# Substitutions in a minibinder against a yippee-like protein

The target was a yippee-like protein from a bony vertebrate, possibly a single domain of it.

Target sequence: MVRISKPKTFQAYLDDCHRRYSCAHCRAHLANHDDLISKSFQGSQGRAYLFNSVVNVGCGPAEERVLLTGLHAVADIHCENCKTTLGWKYEQAFESSQKYKEKYIIELNHMIKDNGWD

The site spanned three neighboring patches of the target: a largely polar stretch from Ile37 to Gln42, a more hydrophobic strand and loop from Glu64 to Leu71, and a helical patch around Lys99 and Tyr100. The binder, 67 residues long, faced them with its first strand, two helices and the loop between those helices.

Starting binder: GRILVFLSRAAAERWLAQIKREDPDDEPALEQARLVLERLPDTLRQAVARGYEKVYSSDDKLIYVRR

This is the structural model for those sequences.
């Protein structure tokens, strides 16, 4: 008899997190609500959330981009499991936004709430 | 080419009003919306300086493109 262990679907799991966000497309875990900085940022496709840290997220190359608040260096970010584009990561930010350096914007339409939300 | 989409001034004002109404304690979002309103002319100048030109304007958004 051969034992078959179930492989992981994605690299990191937030199973003990009270409230988590997951990829709307593939359900990979993306972020703990405790890492949410703002829920009212504006993304390219509507409302976006700003997180201090995320999981299962890959980054593309950093590029200079003109965002709503001016010229910034950002990298597009994607779900590492399904490769869906999620938003961006600030690599360098305009002066009053430089406190968001290394923080992650995920657009709301790419996330679902799937655990601990009441 | 490349496409940039900006909020119009009216849309940015609606965004700020929405934050004040729904999430009045979200200081990062309030700061960003105020910054957008303050800096929209400079941001559009930066886009033009990088070779973009405006091709669309509505009550919601501005679209700039570069070839």
């Amino acid at each position: 008899m051969v034992r078959i262990s179930k492989p992981k679907t994605f690299q990191a799991y937030l199973d003990d997190c009270h409230r988590r966000y997951s990829c709307a497309h593939c359900r990979a875990h993306l972020a703990n609500h405790d890492d949410l900085i703002s829920k009212s940022f504006q993304g390219s496709q509507g409302r976006a959330y700003l997180f201090n840290s995320v999981v299962n997220v890959g980054c593309g190359p950093a590029e200079e981009r003109v965002l709503l608040t001016g010229l910034h260096a950002v990298a597009d970010i994607h779900c590492e499991n399904c490769k869906t584009t999620l938003g961006w990561k600030y690599e360098q930010a305009f002066e009053s936004s430089q406190k968001y350096k290394e923080k992650y914007i995920i657009e709301l339409n790419h996330m679902i709430k799937d655990n601990g939300w009441d | 080419g490349r496409i940039l989409v900006f909020l119009s001034r009216a849309a940015a004002e609606r965004w700020l009003a929405q934050i004040k109404r729904e999430d009045p304690d979200d200081e990062p979002a309030l700061e960003q919306a105020r910054l957008v309103l303050e800096r929209l002319p400079d941001t559009l100048r930066q886009a033009v300086a990088r070779g973009y030109e405006k091709v669309y304007s509505s009550d919601d958004k501005l679209i700039y493109v570069r070839r």

All structures and changes in binding described here were computed, and none was measured. Each step was made on the reference, meaning the best design so far, and compared with it.

## Step 1: Q32F

Q32F lowered predicted affinity. The binder's Gln32, in the second helix, lay against target Phe41 and Tyr100 and hydrogen-bonded to Ser97. Phenylalanine kept Phe41 and reached Thr69 but gave up the other partners, apparently a poor trade in this background.

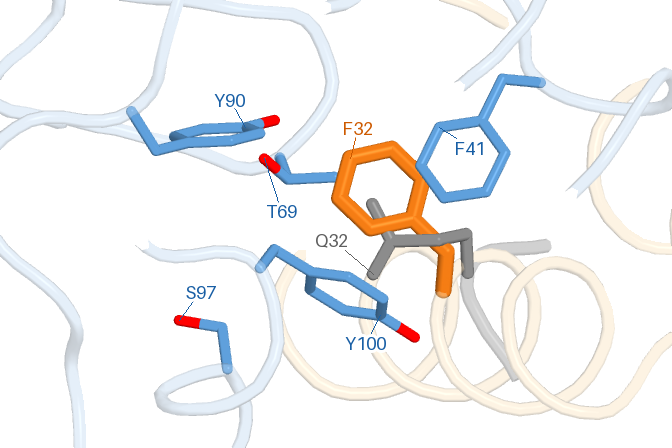
Q32F, with the old side chain in gray, the new one in orange and target residues, including Phe41, Thr69, Ser97 and Tyr100, in blue. Throughout, dashed lines are the polar contacts of just the one model drawn; the text goes by what most predictions agree on, which may be fewer bonds.

## Step 2: R39G+A47I

Predicted binding was weaker with R39G+A47I. In the binder's second helix, Arg39 had only grazed target Thr69 and Ser96, and Ala47 target Val66. Neither replacement could be placed reliably, so the contacts did not reveal the cause.

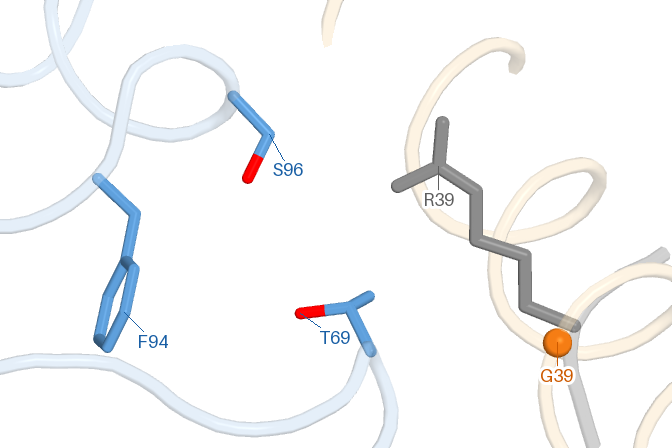
R39G beside target Thr69, Phe94 and Ser96.

## Step 3: F6W

F6W, in the first strand, was predicted to weaken binding. Tryptophan covered target Val66 and Leu68 as phenylalanine had, but binder Thr43 lost its packing against target Gly70, and binder Gln46 its hydrogen bond to the target's Leu71 backbone. The larger ring may have nudged the second helix away.

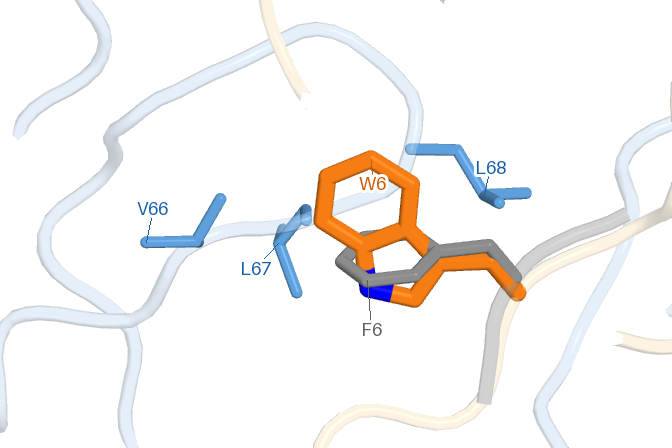
F6W beside target Val66, Leu67 and Leu68.

## Step 4: T43V

Predicted affinity decreased with T43V. Valine, similar in shape to threonine, rested against target Thr69 and Gly70 but could not keep the hydrogen bond to the Gly70 backbone. The hydroxyl was probably what mattered at this second-helix position.

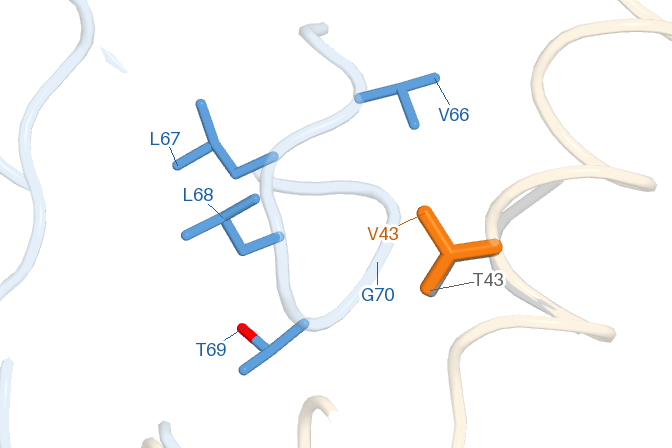
T43V with the target segment from Val66 to Gly70.

## Step 5: D26I

D26I was predicted to be severely damaging. From the binder's loop, Asp26 had hydrogen-bonded to target Ser38 and the Lys39 backbone. Isoleucine's side chain can do neither, a likely explanation, although its placement was uncertain.

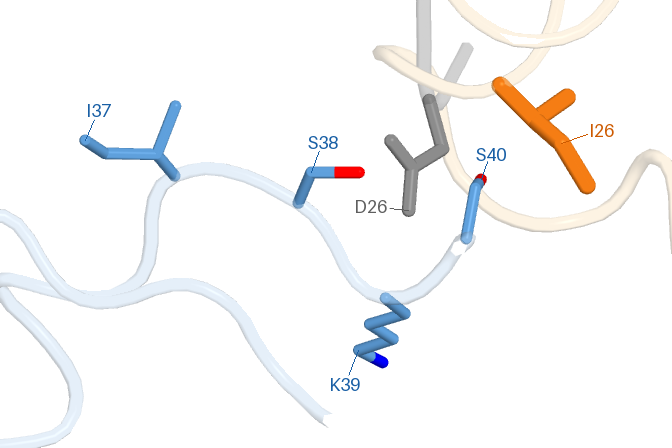
D26I near target Ile37, Ser38, Lys39 and Ser40.

## Step 6: A10E

A10E left predicted affinity about the same and was not kept. Neither residue at this first-helix position made steady contact with the target. Binder Arg39 picked up a contact with target Glu95, to no evident benefit.

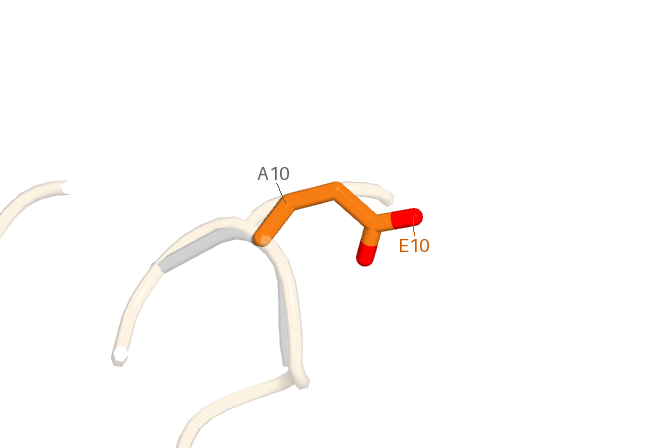
A10E, with no target residue close enough to draw.

## Step 7: L7M

With L7M, predicted affinity was lower. Leu7, on the binder's first strand, had touched target Gln42 and Leu68, whereas methionine kept only Gln42. Binder Phe6 also lost target Leu68, and binder Gln32 lost target Tyr100, suggesting that branched leucine supported the surrounding packing.

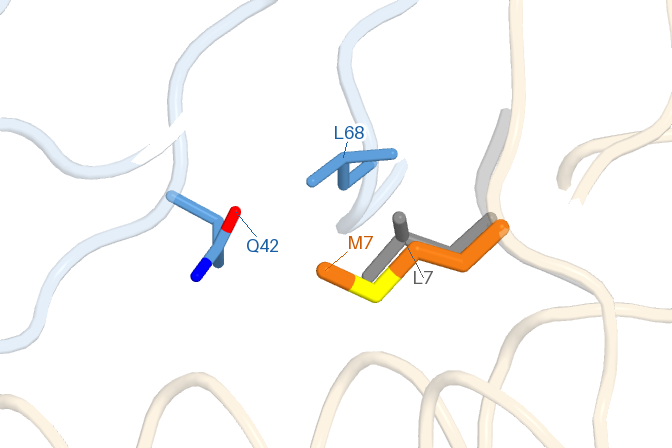
L7M with target Gln42 and Leu68.

## Step 8: A29N

Predicted binding was far weaker after A29N. Ala29, early in the binder's second helix, sat against target Ser40. Asparagine had no well-defined placement, and may have been too large for the space.

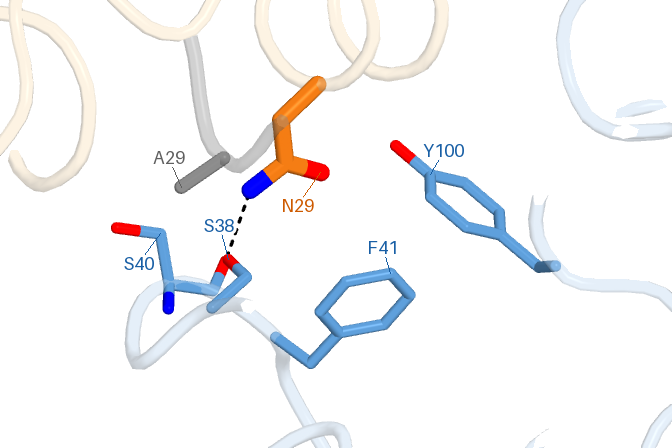
A29N near target Ser38, Ser40, Phe41 and Tyr100.

## Step 9: W15Y

W15Y increased predicted affinity and became the reference. In the first helix, tryptophan had hydrogen-bonded to the target's Ser40 backbone and leaned on Phe41 and Gln42. Tyrosine gave up Phe41 but bonded to the backbones of both Ser40 and Gln42, plausibly because its hydroxyl can both donate and accept. Binder Arg39 also gained hydrogen bonds to target Ser96 and the Thr69 backbone, while binder Gln32 lost contact with target Tyr100.

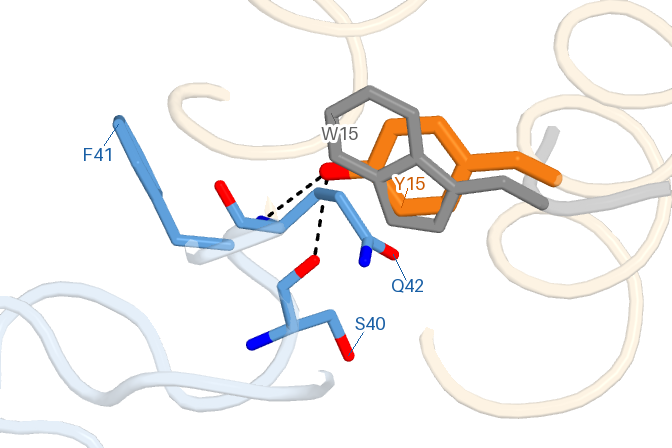
W15Y beside target Ser40, Phe41 and Gln42.

## Step 10: R50V

R50V sharply decreased predicted affinity. Arg50, late in the binder's second helix, had formed a salt bridge with target Glu64 and lain against Leu71. Short, uncharged valine merely brushed target Val66, so both reach and charge probably counted.

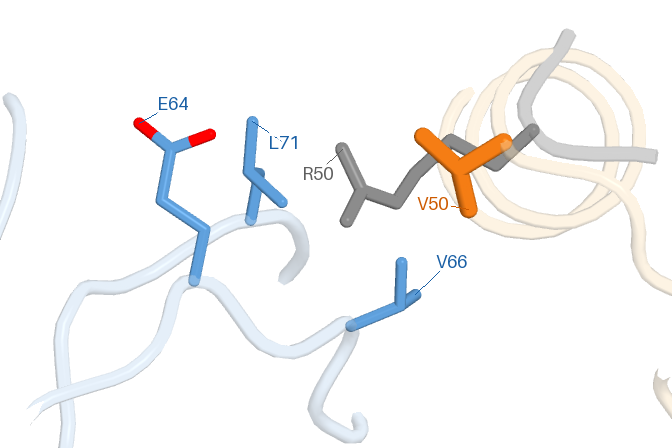
R50V with target Glu64, Val66 and Leu71.

## Step 11: P28E+E31M

P28E+E31M was predicted to weaken binding greatly. At the start of the second helix, binder Pro28 had nestled among target Ile37, Ser38, Phe41 and Tyr100, while binder Glu31 paired with target Lys99 and hydrogen-bonded to Tyr100. Neither new residue could be positioned with confidence, and the blame could not be divided between them.

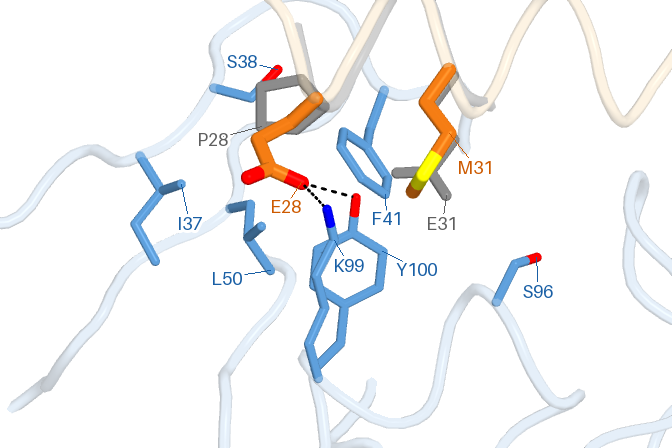
P28E+E31M with target residues including Ile37, Phe41, Lys99 and Tyr100.

## Step 12: A29G

Predicted binding was stronger with A29G, which joined W15Y in the reference. Alanine's contact with target Ser40 gave way to a hydrogen bond from the glycine backbone to target Ser38. Binder Ile19 gained packing and Asp26 a hydrogen bond with target Ser40, while binder Asp23 lost its bond there and Pro28 lost target Ser38 and Phe41. Binder Arg39 also formed a salt bridge with target Glu95. Removing the methyl group may have let the backbone settle closer.

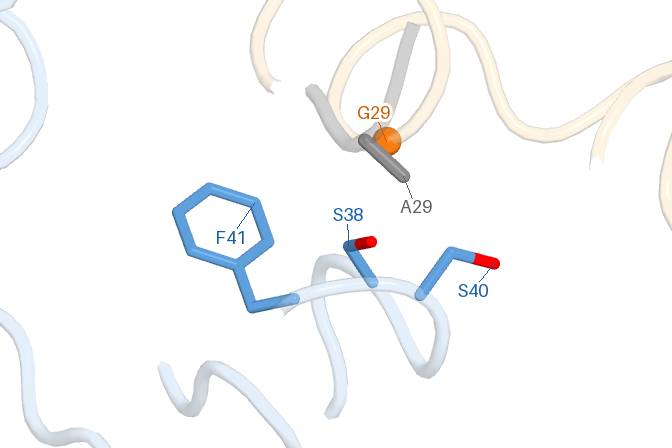
A29G near target Ser38, Ser40 and Phe41.

## Step 13: L7K+E31M

L7K+E31M gave lower predicted affinity. Binder Leu7 had rested on target Leu68, which lysine only skimmed. Binder Met31 still touched target Lys99, but without the salt bridge or the hydrogen bond to Tyr100. Either loss could have been responsible.

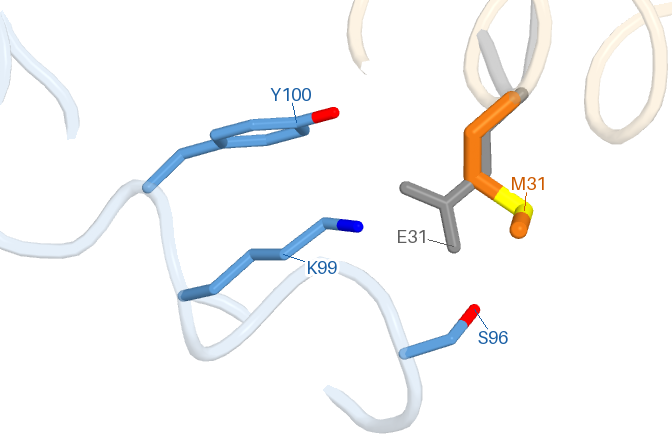
E31M beside target Ser96, Lys99 and Tyr100.

## Step 14: Q46S

Q46S was predicted to be damaging. Gln46 had reached from the binder's second helix to hydrogen-bond with the target's Leu71 backbone. Serine is also polar but was presumably too short, making only glancing contact with target Val66.

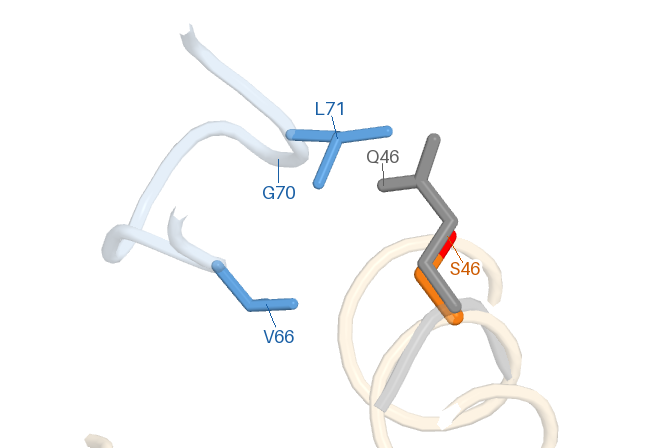
Q46S with target Val66, Gly70 and Leu71.

## Step 15: D26L

Predicted affinity was much lower with D26L. By now binder Asp26 hydrogen-bonded to target Ser38 and Ser40 and to the Lys39 and Ser40 backbones. Leucine's position was unresolved, but as with isoleucine, the result suggested that this polar network had no use for a hydrocarbon side chain.

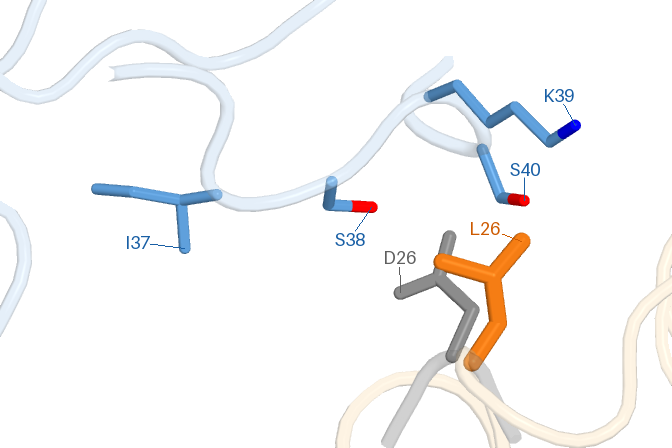
D26L laid onto the earlier design's pose, with target Ile37 to Ser40.

## Step 16: V5W+Y15I

V5W+Y15I weakened predicted binding. In the first strand, binder Val5 had scarcely reached target Leu68, and tryptophan met Ser44 instead. Binder Ile15 stayed against target Gln42 but lacked tyrosine's hydrogen bond to the Ser40 backbone. That loss was a plausible cause, though neither substitution was tested alone.

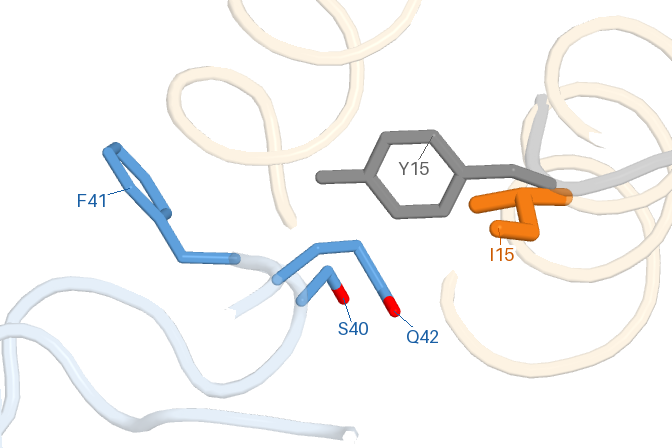
Y15I beside target Ser40, Phe41 and Gln42.

## Step 17: F6L+Q32F

F6L+Q32F was predicted to be advantageous, and both substitutions were kept. Binder Leu6 retained target Leu68 and released Val66. Binder Gln32 had been touching only target Phe41, whereas phenylalanine added Gln42 and Thr69. Elsewhere, binder Val36 reached target Thr69, and binder Arg50 bonded to the target's Glu64 backbone. Binder Asp26, Glu31 and Arg39 lost their respective links to the target's Lys39 backbone, Tyr100 and Glu95.

Q32F alone had lowered predicted affinity in step 1, when glutamine still had target Ser97 and Tyr100 to lose. The changed background, F6L or both could explain the difference.

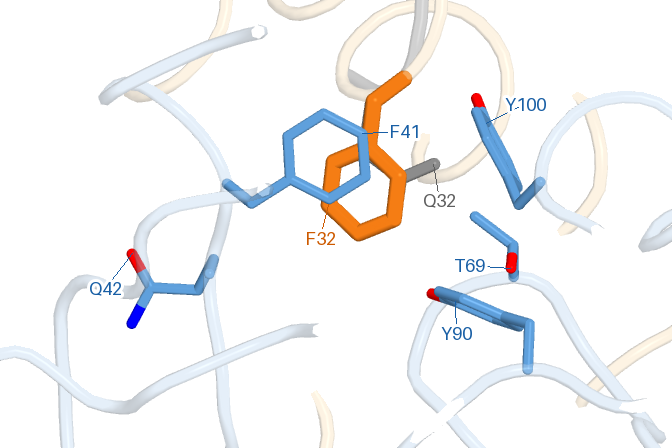
Q32F with target Phe41, Gln42, Thr69, Tyr90 and Tyr100.

## The resulting design and the target's preferences

The best design carried F6L+W15Y+A29G+Q32F. Its predicted affinity was far higher than the starting binder's, and its interface was modelled with confidence.

Final binder: GRILVLLSRAAAERYLAQIKREDPDDEPGLEFARLVLERLPDTLRQAVARGYEKVYSSDDKLIYVRR

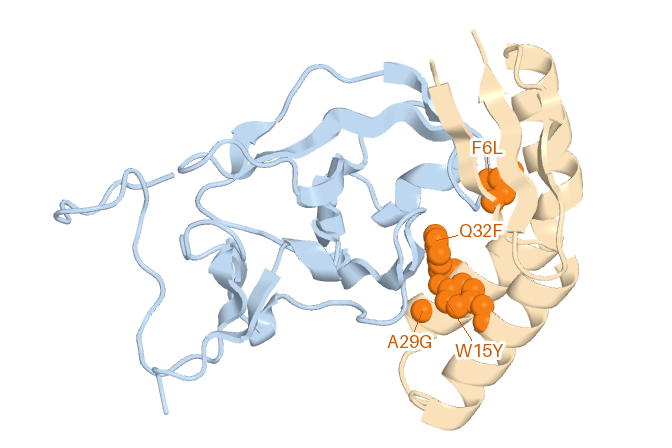
The final complex, with the target in pale blue, the binder in pale orange and side chains that differ from the start as orange spheres.

Along the target's Ser38 to Gln42 stretch, the predictions favored hydrogen bonding and a close fit, supplied by binder Tyr15, Asp26 and Gly29. Around target Leu68 they favored moderate hydrophobic side chains, with Leu7 retained and Leu6 accepted together with Phe32, which spanned target Phe41 and Thr69. The binder's second helix did best with polar groups of the proper reach: Thr43 and Gln46 for the target's backbone, and Arg50 for target Glu64. Binder Pro28 and Glu31 also looked worth keeping, though they were changed only in double substitutions.

The predictions argued most strongly against hydrophobic residues at binder position 26, a larger side chain at 29, a short, uncharged one at 50, and replacing Pro28 and Glu31 together.